# Nanobody edits at the surface of a MazEF toxin

The binder covered a surface where a helix at the target's C-terminal end meets several strands and their connecting loops. The target was the mRNA-degrading endonuclease toxin of a MazEF toxin-antitoxin module from Actinomycetes, and the binder was a nanobody. All structures and changes in binding described here were computed, not measured.

Target sequence: MTKFARGQVWRADVPFNDEPAAGKYRPVVVIGISKFGNDEDGVLLVVPVTSFGDGGSPRNGDVVIDDHSQAGLKGRSWARARRLWGLSPRALDAQKGSTGTVSPEVMSAILTEVEKLF

Starting nanobody: EVQLVESGGGLVQPGGSLRLSCAASGVTFGLSRSGWFRQAPGKGREFVATHLSIGPLVRTNYADSVKGRFTISRDNAGNSVYLQMNSLRAEDTAVYYCLFKVLHVDGRPRILDYWGQGTQVTVSS

Co-folded model of the target and the binder:
């Protein structure tokens, strides 16, 4: 699993859609990789991204993505850290690469919010 | 399935040291919080120490009563957590339980708590 890194933004189907107008296919931020037994592919640990353009609004635990163009996002967005979930890397096989990256400061803030789930 | 096996308890004199181990067997998923709790006779289970690592983020926390004497550490490769207990006192006598809070992502993501069965620590002259 060498093509994925923390901070990368990919697009993926999410299992929950809190913003009905946005649909379920949306940006996610990779926060890490988790392995199950002998599963060599592992599971990407991700948090979904939303924006005002998708009909969303900020919630407790959301992290503002302050450089949305670096992240490959159309506008001001936030990472919904409390919606952490797992994603098969194979679900991303059709994509040539990430759309961008979040800053180290944004990544640190996301990880801080994720720790509160534990 | 995740199972936890504690070891390292025993009888020790005041001022002595013990090292508790908790080995997780089964599949380890990359994100977990681990920790130690203890229960003295006639009392409730009380927090002792926790260890969390998420990427570059590492957090440890201790109960005030053990700060400076106990150290939690973790071997992610071996799926084990340790509690080094120094300068033991009679009030440290208890059954010590390890805890893993494990993120499962093989379906809807969820965090499950796994407890060991406990190991007795007795500090007595």
């Amino acid at each position: 699993m060498t093509k994925f890194a923390r901070g990368q933004v990919w697009r993926a189907d999410v299992p929950f859609n809190d913003e009905p107008a946005a649909g379920k296919y949306r940006p996610v931020v990779v926060i890490g990789i988790s392995k199950f037994g002998n599963d060599e592919d592992g599971v990407l640990l991700v948090v979904p991204v939303t924006s005002f353009g998708d009909g969303g609004s900020p919630r407790n635990g959301d992290v503002v993505i302050d450089d949305h163009s670096q992240a490959g996002l159309k506008g001001r967005s936030w990472a919904r850290a409390r919606r952490l979930w797992g994603l098969s890397p194979r679900a991303l096989d059709a994509q040539k690469g990430s759309t961008g990256t979040v800053s180290p400061e944004v990544m640190s803030a996301i990880l801080t919010e994720v720790e509160k789930l534990f | 399935e995740v199972q936890l096996v504690e070891s390292g308890g025993g009888l020790v004199q005041p001022g002595g040291s013990l090292r508790l181990s908790c080995a997780a067997s089964g599949v380890t998923f990359g994100l977990s919080r681990s920790g130690w709790f203890r229960q003295a006779p006639g009392k409730g289970r009380e927090f002792v120490a926790t260890h969390l690592s998420i990427g570059p983020l590492v957090r440890t926390n201790y109960a005030d009563s053990v700060k400076g004497r106990f150290t939690i550490s973790r071997d992610n490769a071996g799926n084990s957590v340790y509690l080094q207990m120094n300068s033991l006192r009679a009030e440290d006598t208890a059954v010590y339980y390890c805890l893993f809070k494990v993120l499962h992502v093989d379906g809807r993501p969820r965090i499950l708590d796994y407890w060991g069965q406990g190991t007795q620590v007795t500090v007595s002259s």

Residues are numbered sequentially along each chain, not by an antibody convention, and every edit is in the binder. At the start, its three binding loops (CDR1, CDR2 and CDR3) converged on the target's terminal F118. CDR2 lay along target helix residues L111, V114 and E115, while CDR3 reached target V43, L45 and L84 to G86.

## The helix and neighbouring strands

The variant with P56D and V105F was a stronger predicted binder than the starting design. In CDR2, P56 had rested on target L111, whereas D56 formed a salt bridge with target R6. In CDR3, F105 traded the valine's contacts with target V43 and L45 for W85, keeping G86. Either the charge pair or the larger ring may have helped, and both edits were kept.

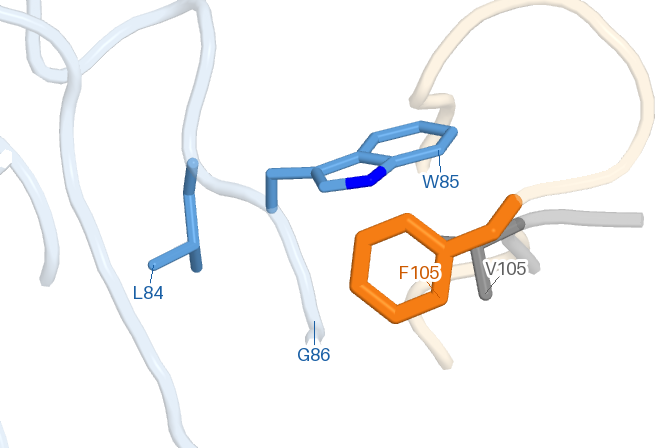
V105F beside target L84, W85 and G86, with the old binder laid onto the new pose, the old side chain gray, the new one orange and target residues blue. These views use one predicted model apiece and draw its polar contacts as dashes; the text follows the consensus of the predictions, so the two can differ.

One would expect the next variant, I54V with P109V, to bind more weakly than the best design so far. I54 had packed on target I31 and L111, and P109 on target W85. The edited binder could not be placed reliably, so the cause remained uncertain, and neither edit was taken forward.

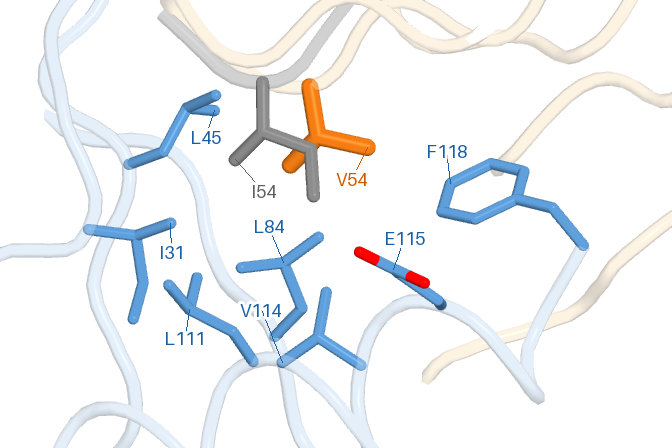
I54V near target I31, L111, V114, E115 and F118.

Predicted affinity after T28K, R33W, L57F and L103D decreased relative to the best design so far. The original residues had touched target F36, F118, L111 and L84, with R33 also hydrogen-bonding to the F118 backbone. No dependable pose emerged, but placing aspartate at the nonpolar site of binder L103 was one plausible cost.

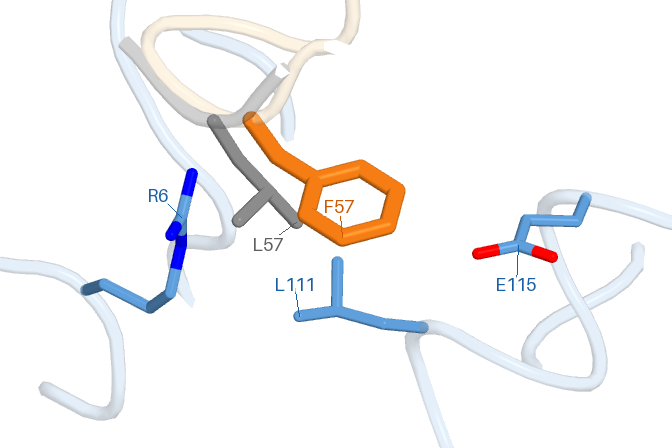
L57F near target R6, L111 and E115.

Together, G26I, L31F and L57R seemed to help predicted binding and were carried forward. The pose shifted, and in CDR1, F31 extended the leucine's contacts with target L45 and F118 to I31, L111 and V114. R57 kept its packing on target L111 while adding hydrogen bonds to S108 and T112 and a salt bridge to E115. Arginine appeared to suit this helix face, since its long stem can cover a leucine while its tip reaches polar groups. I26 made no persistent contact.

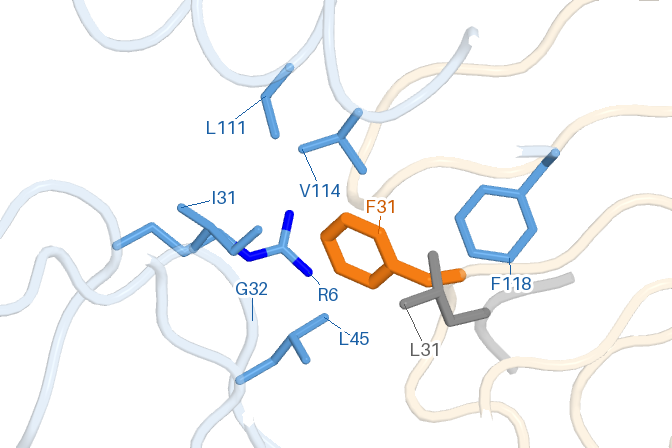
L31F among target I31, L45, L111, V114 and F118, with the old binder laid onto the new pose.

## Around target E115 and F118

With S32N, R59E and I111V, modelled affinity sank below that of the best design so far. R59 in CDR2 had formed a salt bridge with target E115, and E59 put a negative charge beside it instead, the likeliest source of the loss. V111 kept target F118 but lost L117, while N32, like the serine, only grazed F118.

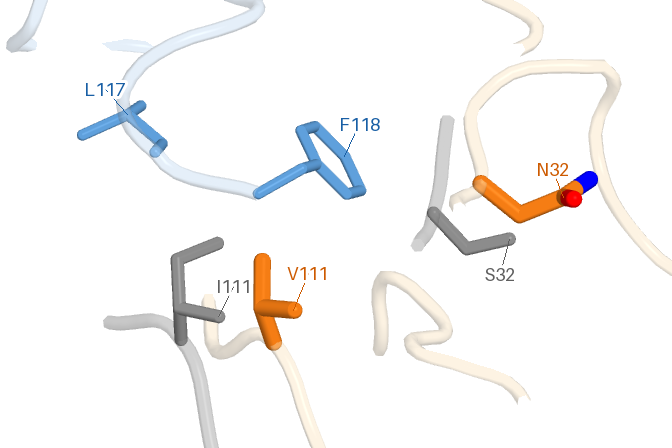
I111V and S32N near target L117 and F118.

The variant with L52F and R59K was a weaker predicted binder than the best design so far. Both new residues retained their partners, F52 on target E115 and F118, and K59 in a salt bridge with E115. However, binder F31 lost target L111 and V114, and binder I54 lost E115. Preserving the charge pair was not enough here, perhaps because the substitutions disturbed nearby packing.

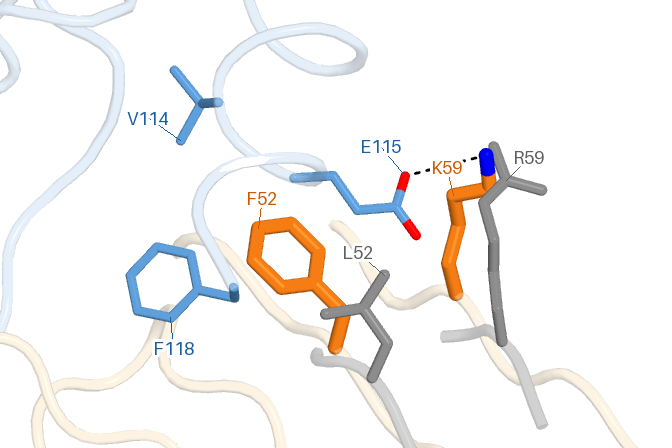
L52F and R59K near target V114, E115 and F118.

One would expect T28D, I54V, G55L and P109V together to bind more tightly than the best design so far, and all four were kept. In a shifted pose, D28 hydrogen-bonded to target S34 and the K35 backbone, where threonine had made no lasting contact. L55 packed on target R6, I31 and L111, which the glycine had left largely untouched, while V54 gave up L111. V109 held target L84 and W85 but not R83. The two valine edits had lost as a pair earlier, so the gain probably depended on their new companions or the changed background.

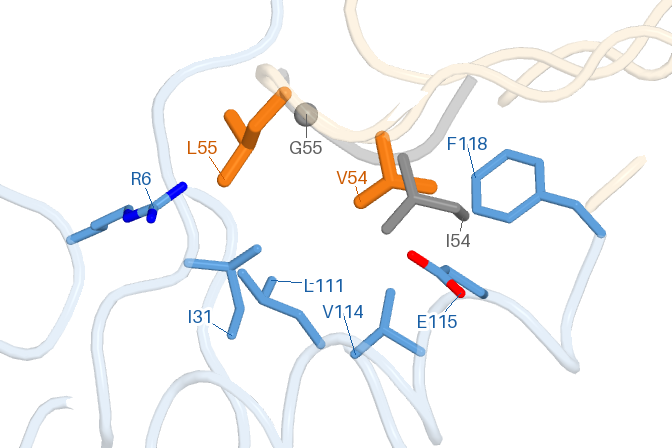
I54V and G55L near target R6, I31, L111, E115 and F118.

Following I26P, L52V and R59I, computed affinity decreased against the best design so far. The shorter V52 scarcely reached target E115 and F118, and I59 touched E115 without the salt bridge, both plausible costs. Binder position 26 exchanged target G37 for F36.

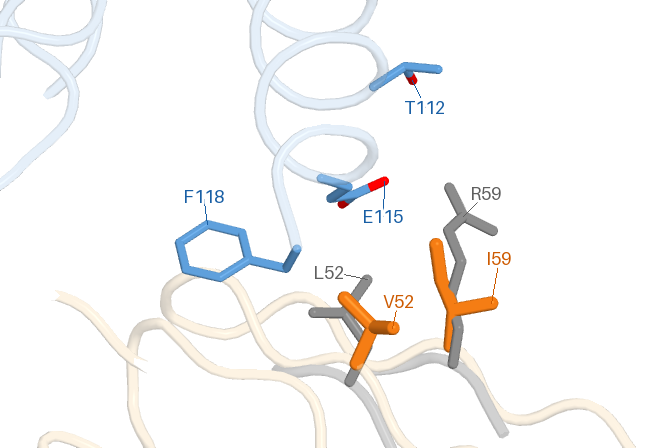
L52V and R59I near target T112, E115 and F118.

The combination of L52V, R59E, K101L and L103G seemed to hurt predicted binding severely. Binder L52, K101 and L103 had all packed on target F118, and R59 had paired with E115. Stripping that packing while reversing the charge could account for the result, although no trustworthy pose was available to confirm it.

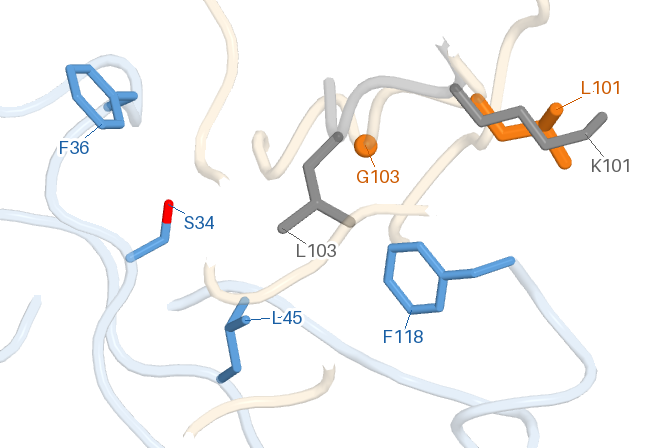
L103G and K101L near target S34, F36, L45 and F118.

With S32R, R57W and F105N, predicted affinity fell far below that of the best design so far, and the binder's placement was again uncertain. Tryptophan could not reproduce the salt bridge from R57 to target E115. Asparagine offered little nonpolar surface where F105 had covered target F36, V43 and G86. S32 had only brushed target F118.

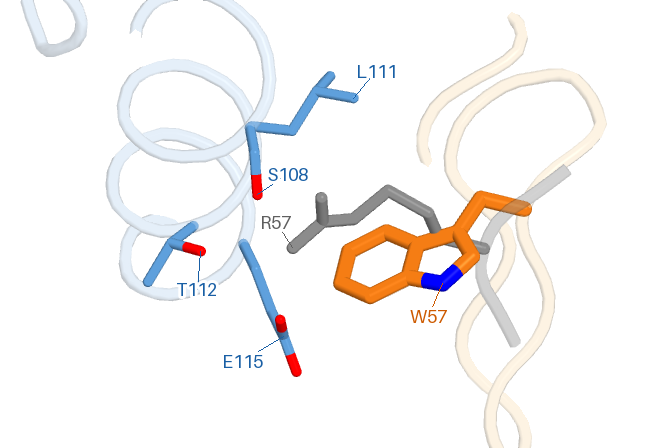
R57W near target S108, L111, T112 and E115.

The variant with S32W, R33W and I111L was a much weaker predicted binder than the best design so far. W33 still packed on target F118 but lacked the arginine's hydrogen bond to its backbone, suggesting that packing alone was insufficient there. W32 found no stable partner, and L111 in the binder kept F118. Binder D28 also lost its bond to target K35.

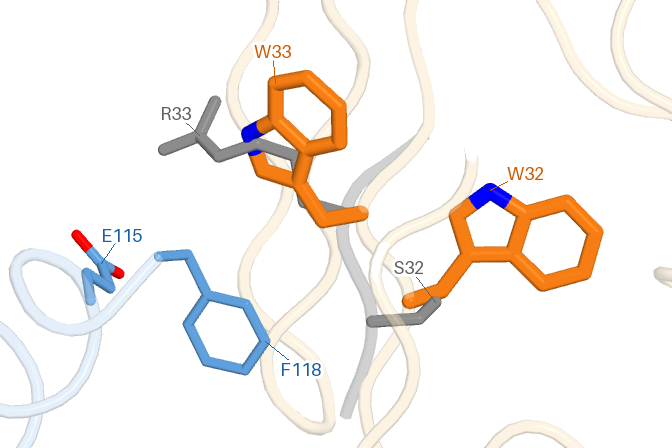
R33W and S32W near target E115 and F118.

## The strand surface and its edges

One would expect K101S with R108L, both in CDR3, to bind far more weakly than the best design so far. S101 no longer reached target F118, as the long lysine had. L108 kept the arginine's contact with target W85 and added R83, but binder F105 lost G86 and D28 lost its K35 bond. The added nonpolar contact apparently did not offset these losses.

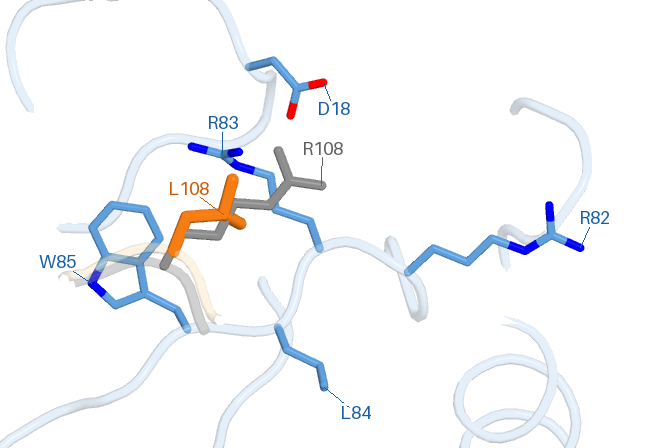
R108L near target R83, L84 and W85.

Modelled affinity after F31I, S32E and R57F decreased sharply from the best design so far. The isoleucine touched target L45 and F118 but lost the ring's contacts with target I31, G32 and S34. F57 retained only target L111, without the hydrogen bonds or salt bridge, and E32 made no lasting contact. Binder D28 lost S34 as well, so both CDR1 and CDR2 appeared to loosen.

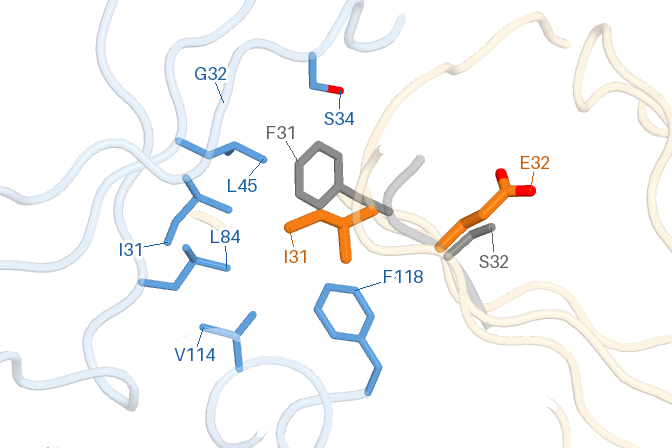
F31I and S32E near target I31, G32, S34, L45 and F118.

Compared with the best design so far, F31I, R108N and V109Y seemed to hurt predicted binding. The isoleucine again lost target I31, G32 and S34. N108 and Y109 only skimmed target W85, and Y109 also slipped from L84. The bulkier tyrosine therefore brought less packing than valine, possibly because it fitted this edge poorly.

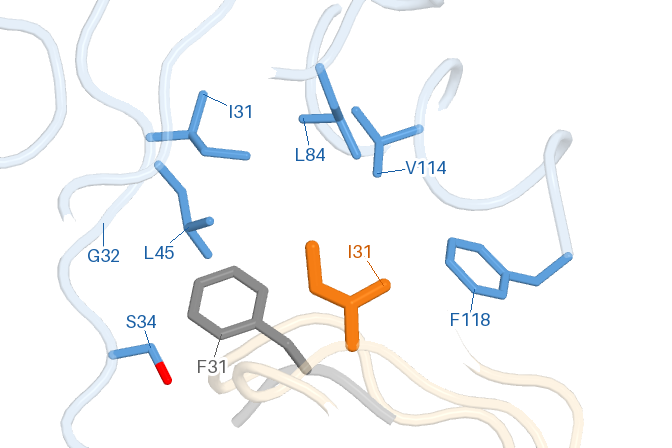
F31I near target I31, G32, S34, L45 and F118.

With R33A, V54Q and R108V, computed affinity dropped far below that of the best design so far. No reliable pose was obtained. Alanine could not supply the R33 hydrogen bond to target F118, glutamine made the V54 contact with E115 and F118 more polar, and valine shortened the side chain that had lain on target W85. Any of these may have contributed.

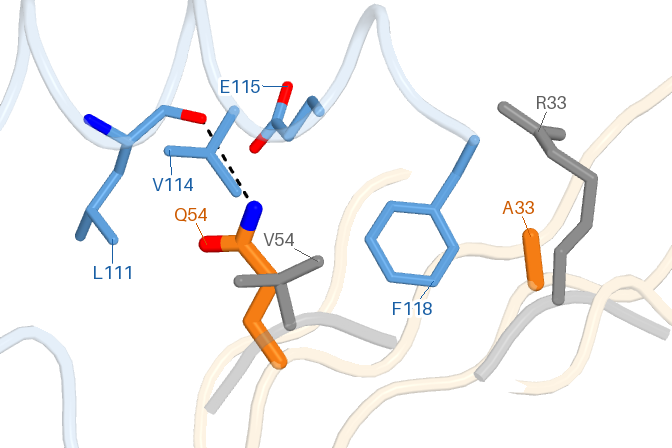
V54Q and R33A near target L111, V114, E115 and F118.

## The target's C-terminus and its surroundings

The variant with G30D, S53R and I111V was a stronger predicted binder than the best design so far, and replaced it. Binder positions 30 and 53 had no steady target contact before or after. V111 added target L117 to F118, although the same edit had lost L117 in an earlier variant. The contacts did not clearly explain the gain.

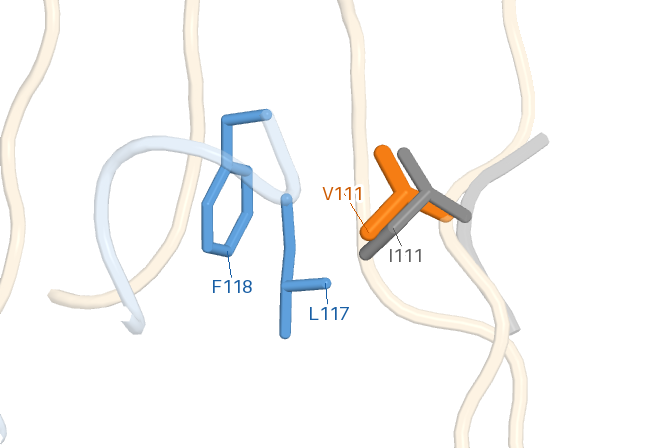
I111V beside target L117 and F118.

One would expect F31I, R33Q and D56L together to bind much more weakly than the best design so far. The isoleucine retained only target F118, losing I31, S34 and L45. Q33 packed on F118 without the backbone hydrogen bond, and L56 gave up the salt bridge to target R6. The loss probably reflected several weakened anchors.

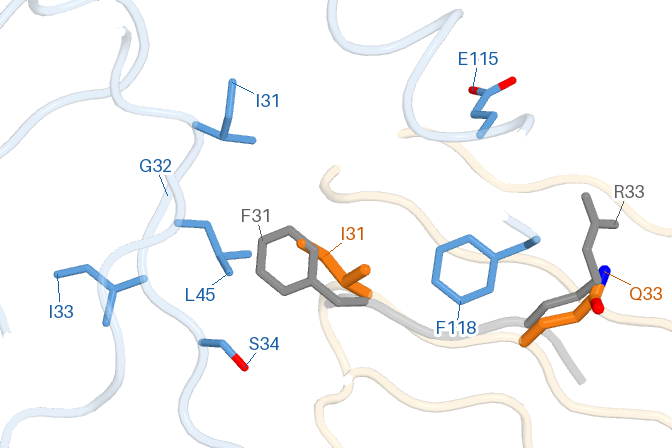
F31I and R33Q near target I31, S34, L45 and F118.

## The interface as a whole

The best design overall was the one completed by G30D, S53R and I111V. It was predicted to bind far better than the start, with a confidently modelled interface.

Final nanobody: EVQLVESGGGLVQPGGSLRLSCAASIVDFDFSRSGWFRQAPGKGREFVATHLRVLDRVRTNYADSVKGRFTISRDNAGNSVYLQMNSLRAEDTAVYYCLFKVLHFDGRVRVLDYWGQGTQVTVSS

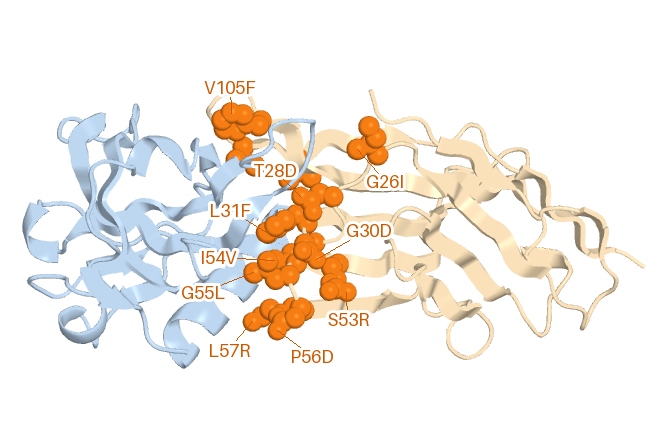
The final complex, with the target pale blue, the binder pale orange and side chains that differ from the start shown as orange spheres.

Because edits always came in groups, the preferences of single positions remain inferences. The predictions favored enclosing target F118 with aromatic F31, aliphatic L52, V54, L103 and V111, and the long side chains of K101 and R33, the latter also bonding to its backbone. Along the helix, they favored binder arginines at 57 and 59 facing target E115, with L55 covering target I31 and L111.

At the margins, the favored design paired binder D56 with target R6, and D28 with target S34 and the K35 backbone. Its F105 covered target V43 and G86, R108 lay on W85 despite the nearby positive R83, and G107 and V109 formed backbone hydrogen bonds with target G86 and L84.

The predictions disfavored variants that put a negative charge at binder position 59, replaced R33 or R57, or shrank F31, L52, K101 or L103. Variants replacing S32 or R108 also consistently fared worse. Overall, they favored close nonpolar packing around target F118, bordered by matched charges and hydrogen bonds that bulk alone did not replace.